A cysteine at the end of a short helical stretch lay in the middle of the site on Immunity protein 53, from Eubacteriales. Hydrophobic side chains flanked it on one side, and an acidic loop followed it on the other. The binder was an antibody Fv. Every structure and outcome described here was predicted, and none came from a binding measurement.

Target sequence: MSIDKFWIAYEYDREKMTAERVYRYDHGLMERKKIDGTWFEEREALCIFCGEDWDYEDITEEEANKITVKF

Starting Fv: VH: QVQLKESGPGLVAPSQSLSITCTVSGFSETPSVDSWIRQPPGKGLEWLGVIIFDVNEFYNSAFLSRLSISKDNSKSQVFLKMNSLQTDDTAIYYCVRKEKYGYQVWGAGTTVTVSS VL: DVLMTQTPLSLPVSLGDQASISCRSSQSLLSSYGKNVVEWYLQKPGQSPQLLIYKASNRFSGVPDRFSGSGSGTDFTLKINRVEAEDLGLYYCFQTFTSQSTFGGGTKLEIK

Backbone model:
């Protein structure tokens, strides 16, 4: 995983292309994907790396763009 | 197998600034999350702050005005700077790295004594 | 800031006793995803601290099964089923739920 730019998903189902949560990170900007497919900044989500839950899966940018989030 | 080693000044006079360098060696596939934690003599652990990757810092509110954490990835180093030292800043200072779950990698610590 | 209150401050025991250490937080540490973001650390005499328990109840690799963590929300407990000499030292709970992480005040486990 690059520390400059990455995409992660929680509860990713590759067959359905769905996930519970999807995040993208770019040089300090942490964003969460919405149900409508747009992204919003959520700086407090960086607490994932402080100790919240490391059970995410690394995904590609293409996967992040195609995934439908459930909530 | 990441290893951390702190290097600091040992003895510092009151009102001066403290600089400690943490040198990181070894390889990890997880993103780097590095913290500074201190322990005054005979007292408990005190979390000072964290740098997430190399640009996202969070600090203990009690130290926010005089503490900074920074990182130089090209040298594999993490830095602690603390201004306006007082005698109650005497402590062992630890550099700590989070590996997936919890602070799994601790340096041995460096003792800083603030005395005239 | 989240306050972490540990009790007792000192816990004298005989080898083979069960030991129990309590940690209470000033706010819930249960994430919206159902995880309690609490860790337990042991600092043996003369050593750096070491991770024992993460996410309230998961033993870190290599930690003996006589250690167990439990609790949810604001109340958390570390238990040692049969204390051994190597278990003596300072125990800390630690929250990483907020961006400003907090240690408890510590509990010294020592021989009577």
């Amino acid at each position: 995983m690059s520390i400059d730019k990455f995409w992660i998903a929680y509860e990713y189902d590759r067959e359905k292309m769905t996930a519970e949560r999807v995040y993208r990170y770019d040089h300090g900007l942490m964003e969460r994907k919405k149900i409508d497919g747009t992204w919003f900044e959520e700086r407090e989500a960086l607490c994932i790396f402080c100790g919240e839950d490391w059970d995410y899966e690394d995904i590609t940018e293409e996967e992040a763009n195609k995934i439908t989030v459930k909530f | 197998q990441v290893q951390l080693k702190e290097s600091g000044p040992g003895l510092v006079a009151p009102s001066q600034s403290l600089s400690i360098t943490c040198t990181v060696s070894g390889f990890s596939e997880t993103p780097s999350v590095d913290s500074w934690i201190r322990q005054p003599p005979g007292k408990g652990l005190e979390w000072l702050g964290v740098i997430i990757f190399d640009v996202n810092e969070f600090y203990n509110s009690a130290f926010l005005s005089r503490l900074s954490i920074s990182k130089d990835n090209s040298k594999s180093q993490v830095f602690l700077k603390m201004n306006s030292l007082q005698t109650d800043d005497t402590a062992i200072y630890y550099c700590v790295r989070k590996e997936k779950y919890g602070y799994q990698v601790w340096g041995a610590g460096t003792t800083v004594t603030v005395s005239s | 800031d989240v306050l972490m209150t540990q009790t007792p401050l000192s816990l004298p025991v005989s080898l083979g006793d069960q030991a129990s250490i309590s940690c209470r937080s000033s706010q819930s540490l249960l994430s919206s995803y159902g995880k309690n973001v609490v860790e337990w650390y042991l600092q043996k005499p003369g050593q750096s601290p070491q991770l024992l328990i993460y996410k309230a109840s998961n033993r870190f690799s290599g930690v003996p099964d006589r250690f167990s963590g439990s609790g949810s929300g604001t109340d958390f407990t570390l238990k040692i089923n049969r204390v051994e000499a190597e278990d003596l030292g300072l125990y800390y709970c630690f929250q990483t739920f907020t961006s400003q992480s907090t240690f408890g005040g510590g509990t010294k486990l020592e021989i009577k």

Numbering runs sequentially along each chain rather than by an antibody scheme. Binder residues are marked VH or VL, and unmarked residues belong to the target. In the starting model, VH K98 and VL T96 hydrogen-bonded to the backbone of that cysteine, C50. CDR-H2 covered F6, Y25, L46 and F49, while VL lysines paired with D53 and D55. Each variant was made from the baseline, meaning the best design up to that point.

With VH S32N and VH V55T in place, predicted binding was about the same as for the starting Fv. VH S32 had only grazed I3, and the asparagine found no lasting contact. The threonine, like the valine before it, lay loosely against Y25 and G28. Elsewhere, VH T30 gained packing on W54 and VH Y101 lost a hydrogen bond to D55. Neither substitution was kept.

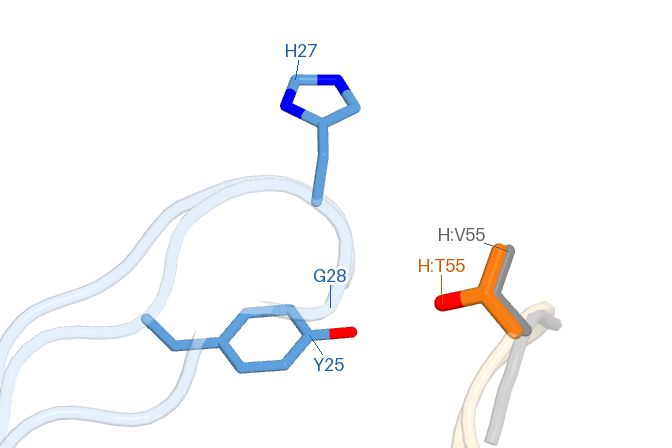
VH V55T near target Y25, H27 and G28, with the old side chain in gray, the new one in orange and target residues in blue. Only one of the repeated predictions is pictured each time, with dashes for its possible hydrogen bonds; the text counts only contacts that most of the models share.

Within the binder, the VL Y33S change increased predicted affinity. The CDR-L1 tyrosine had rested on R21 and hydrogen-bonded to R21 and R32, whereas the serine bonded to D53. A small hydroxyl-bearing side chain may have suited the edge of the acidic loop better than a ring. A close approach between like charges, VH D54 and target D4, also disappeared. This variant became the baseline.

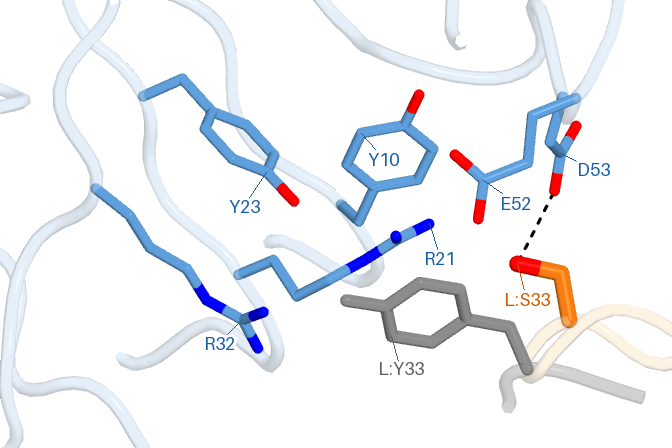
VL Y33S among target R21, R32, E52 and D53.

VL F97Y with VL S99D appeared to impair modelled binding. In CDR-L3, VL S99 had hydrogen-bonded to E44 through both backbone and side chain. Aspartate lost both bonds, plausibly because the two carboxylates repelled each other, and the tyrosine gave up the phenylalanine's faint contact with C47. CDR-H2 also lost contacts with I3 and R43. The baseline stood.

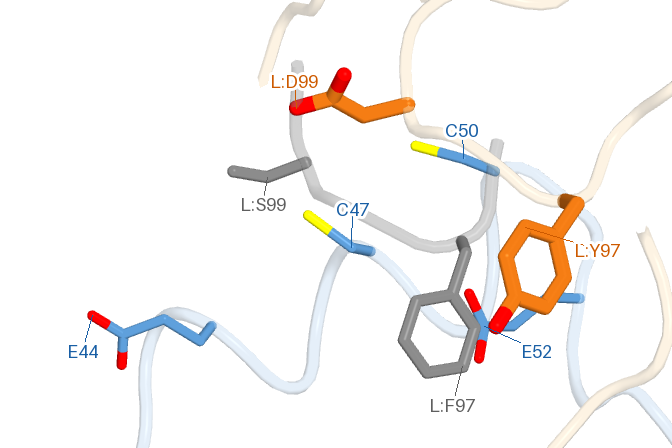
VL S99D and VL F97Y with target E44, C47, C50 and E52.

With VH K98R and VL S99L in place, binding was predicted to be stronger than for the baseline. The CDR-H3 arginine did what the lysine had done, packing against C50 and bonding to its backbone. The leucine exchanged the serine's hydrogen bonds for packing along E44, L46 and C47. Better nonpolar coverage of this helix was a plausible cause, although neither substitution was tested alone. Both were carried forward.

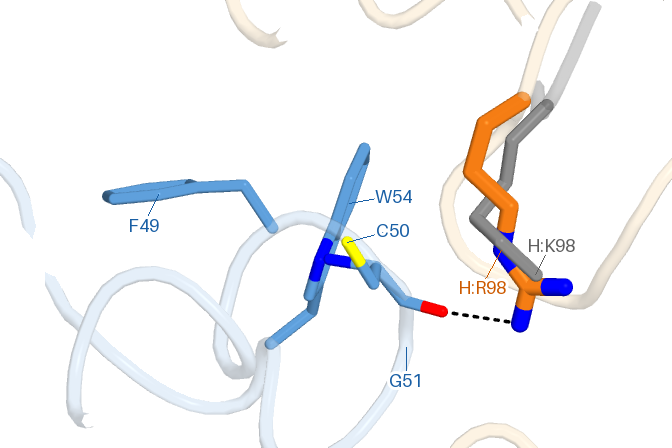
VH K98R beside target F49, C50, G51 and W54.

Together, the VH F53W and VL T96Q changes sharply decreased computed affinity. The CDR-H2 tryptophan kept the phenylalanine's contacts with F6, Y25 and F49 and added I3, but neighbouring VH I52 came off L46. In CDR-L3, glutamine still touched C50 while losing the threonine's bond to its backbone and the packing on G51. Either larger side chain could have crowded the centre of the site. Both were discarded.

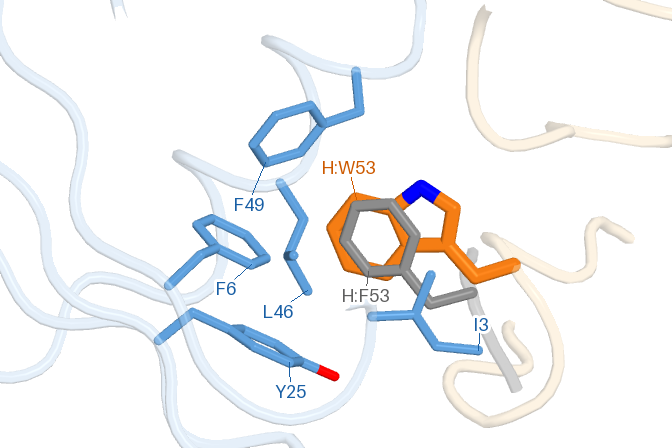
VH F53W among target I3, F6, Y25, L46 and F49.

VH V55Q appeared to have no effect on predicted binding. Glutamine settled against H27, where valine had only brushed Y25, H27 and G28. This contact at the rim of CDR-H2 seemed to be worth little, and the valine stayed.

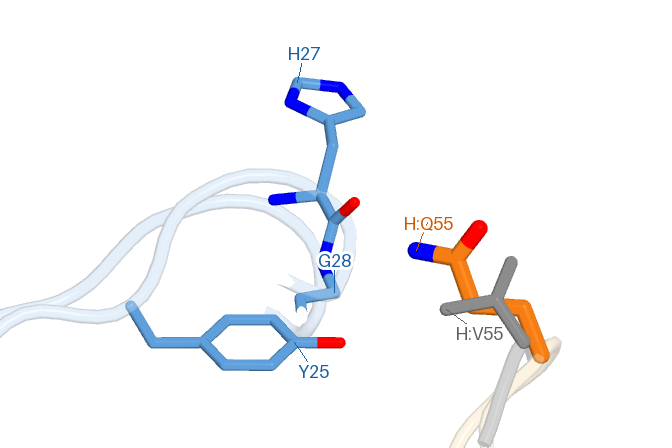
VH V55Q next to target Y25, H27 and G28.

With VH N56Y and VL F97L in place, modelled binding was far weaker than for the baseline. The CDR-H2 asparagine had hydrogen-bonded to Y25 and R43. Tyrosine lost both bonds, although it bonded to the backbone of G28 and lay against G28, R43 and L46. The leucine made only glancing contact with C47 and E52, and VL L99 slipped off E44. The missing asparagine bonds were the likelier cause, but the pairing left that unproven. The variant was dropped.

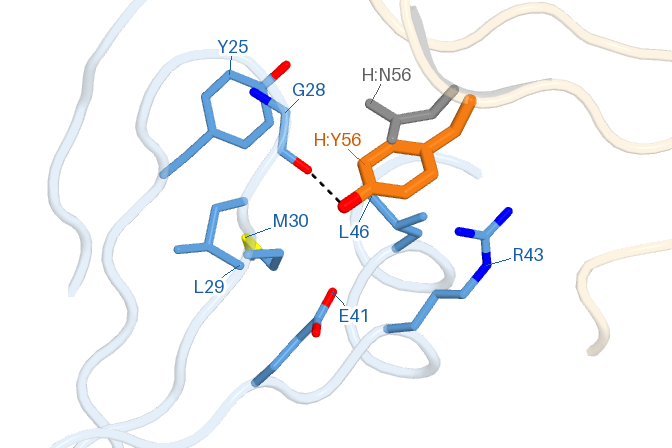
VH N56Y with target Y25, G28, R43 and L46.

The VL S33I change decreased the binder's predicted affinity. Isoleucine packed against D53 but could not replace the serine's hydrogen bond, and a hydrocarbon was probably a poor neighbour for that carboxylate. New contacts between VH N56 and target G28 did not make up the difference, so the serine remained.

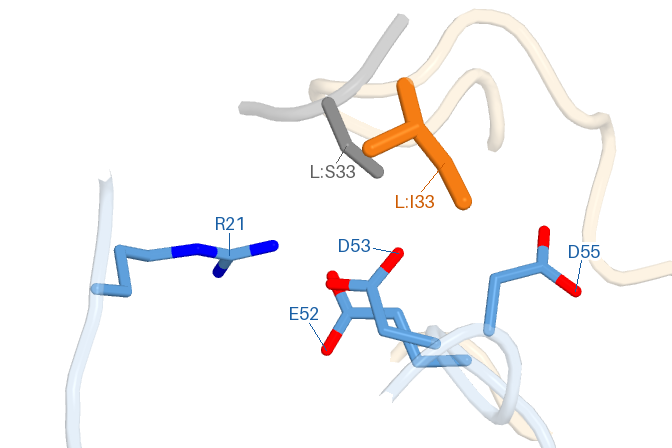
VL S33I near target R21, E52, D53 and D55.

VH I52Q with VH E99D appeared to impair computed binding. The CDR-H2 isoleucine had covered L46 and C50, while glutamine lay on F49 and C50. In CDR-H3, aspartate skimmed W54 just as glutamate had. The Fv shifted on the target, gaining contacts with M1 and S2 as VH N56 left Y25 and L46 and VH F58 left R43. A polar amide on the hydrophobic patch may have unsettled the whole of CDR-H2. Neither substitution was retained.

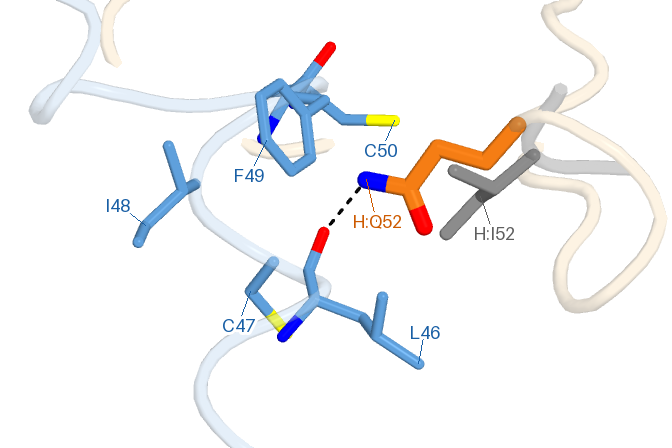
VH I52Q against target L46, C47, F49 and C50.

With VH R98H in place, predicted binding was weaker than for the baseline. Histidine lost the bond to the C50 backbone and sat only loosely near F49, C50 and W54. VL T96 also lost its bond to C50, and VH K100 came off W54. Lysine and arginine had both reached that backbone, which suggested that the position needed a long hydrogen-bond donor. Arginine was kept.

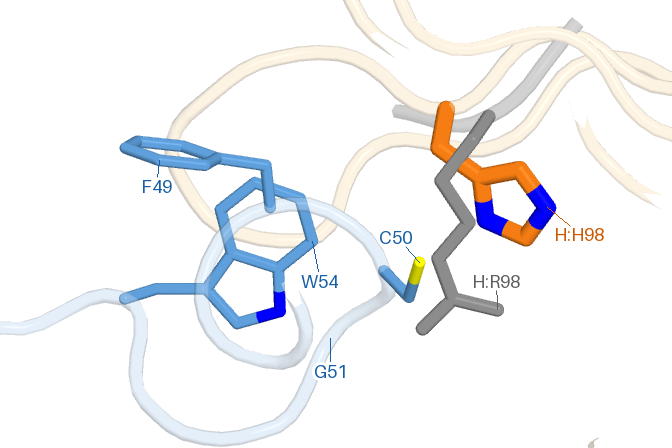
VH R98H with target F49, C50, G51 and W54.

In combination, the VH K100R and VL T96R changes decreased modelled affinity. The CDR-H3 arginine lay on W54 as the lysine had, and the CDR-L3 arginine preserved the threonine's bond to the C50 backbone and its packing on C50 and G51. VH R98 even gained contact with G51. The contacts did not explain the loss, and the baseline was unchanged.

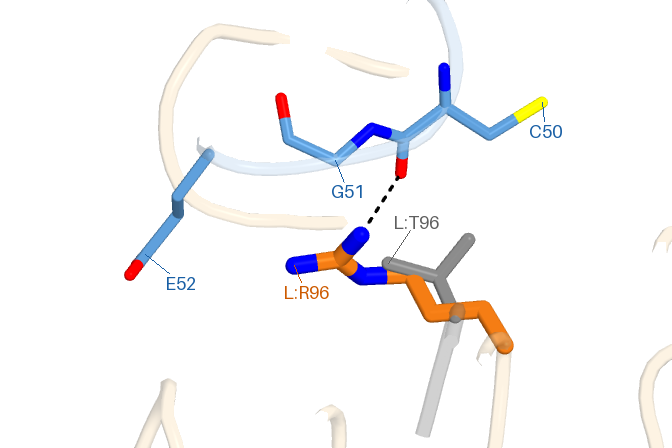
VL T96R beside target C50, G51 and E52.

VH V33A appeared to improve predicted binding. In CDR-H1, valine had pressed on F49, whereas alanine only just reached F49 and C50. Meanwhile VH R98 gained packing on W54. Removing bulk may have let the surrounding side chains settle better, at the price of one direct contact. The alanine joined the baseline.

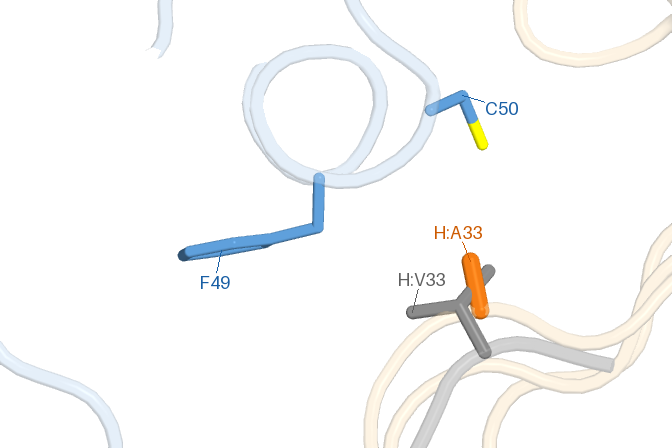
VH V33A facing target F49 and C50.

With VL S32E and VL F97L in place, computed binding was stronger than for the baseline. The CDR-L1 serine had scarcely reached R21, but glutamate lay along it and formed salt bridges with both R21 and R32. VL S33 added a hydrogen bond to R21. The leucine remained at the margin near C47 and E52, so charge pairing was the more likely explanation, though it was not isolated. Both substitutions were carried forward.

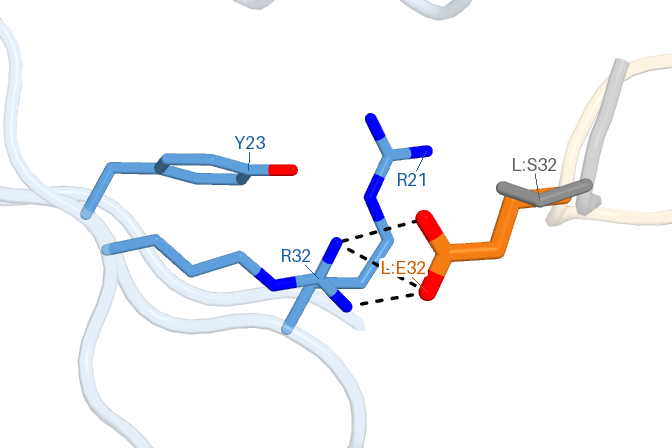
VL S32E with target R21, Y23 and R32.

The paired VH F58Y and VL S33A changes decreased predicted affinity. In CDR-H2, tyrosine covered R43 and L46 as phenylalanine had. Alanine touched D53 but lost the serine's bonds to R21 and D53. The salt bridges from VH K100 and VL K35 to D55 also went, as did the packing of VL T96 on C50. Like the earlier isoleucine, this pointed to a role for the serine hydroxyl, although a cost from the tyrosine could not be excluded. The variant was set aside.

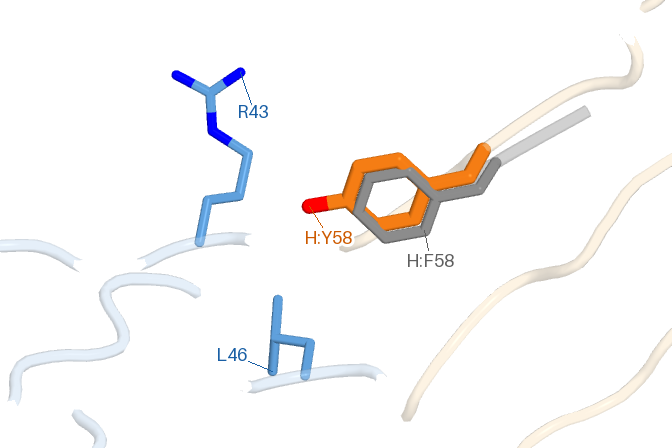
VH F58Y against target R43 and L46.

VL T96V appeared to impair modelled binding. Valine has nearly the shape of threonine, with a methyl in place of the hydroxyl, which made this a fairly clean test of that group. It still packed on C50 but lost the backbone hydrogen bond and the contact with G51. Salt bridges from VH K100 to D55 and from VL K35 to D53 also broke, suggesting that the hydroxyl helped align the Fv with the acidic loop. Threonine stayed.

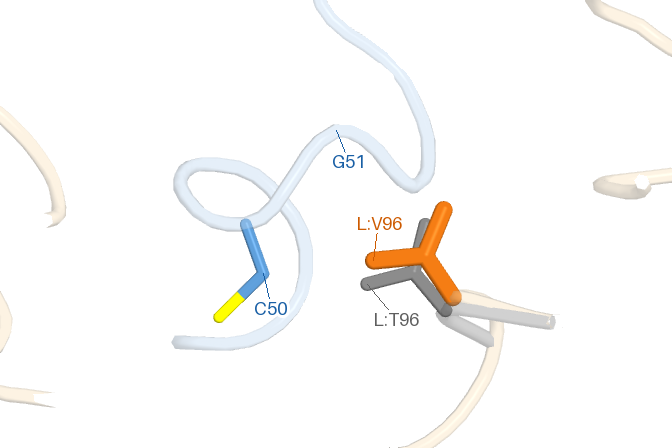
VL T96V next to target C50 and G51.

The best design overall carried VH V33A and VH K98R together with VL S32E, VL Y33S, VL F97L and VL S99L. It was predicted to bind far better than the starting Fv, and its interface was modelled with confidence.

Final Fv: VH: QVQLKESGPGLVAPSQSLSITCTVSGFSETPSADSWIRQPPGKGLEWLGVIIFDVNEFYNSAFLSRLSISKDNSKSQVFLKMNSLQTDDTAIYYCVRREKYGYQVWGAGTTVTVSS VL: DVLMTQTPLSLPVSLGDQASISCRSSQSLLSESGKNVVEWYLQKPGQSPQLLIYKASNRFSGVPDRFSGSGSGTDFTLKINRVEAEDLGLYYCFQTLTLQSTFGGGTKLEIK

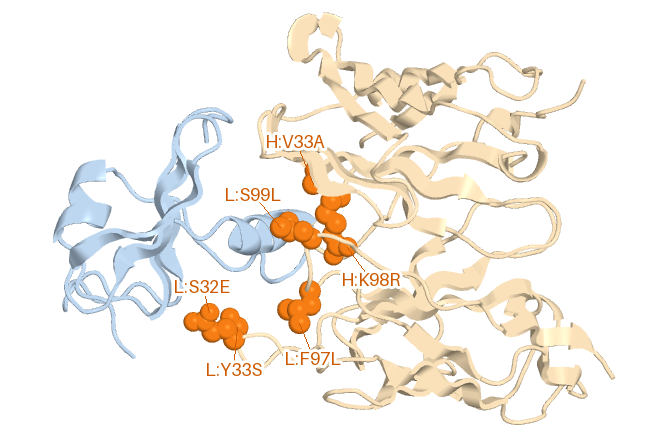
The whole final complex, with the target in pale blue, the binder in pale orange and the side chains that differ from the start as orange spheres.

Taken together, the predictions favored a binder that held the C50 backbone from both chains, with a long donor such as arginine at VH 98 and threonine at VL 96. They favored nonpolar cover over F6, Y25, L46, C47 and F49, supplied by VH I52, VH F53, VH F58 and VL L99, with a small residue at VH 33 and VH N56 bonding to Y25 and R43. On the charged side, the preferred arrangement placed glutamate at VL 32 against R21 and R32, serine at VL 33 beside D53, and lysines at VL 35 and VH 100 along the acidic loop. VH 55 accepted both polar replacements tried.

Single substitutions argued against histidine at VH 98 and against replacing the hydroxyl-bearing residues at VL 33 or VL 96 with hydrophobic ones. Less certainly, because they came in pairs, the predictions disfavored an acid at VL 99 near E44, a polar residue at VH 52, and larger side chains at VH 53, VH 56 and VL 96.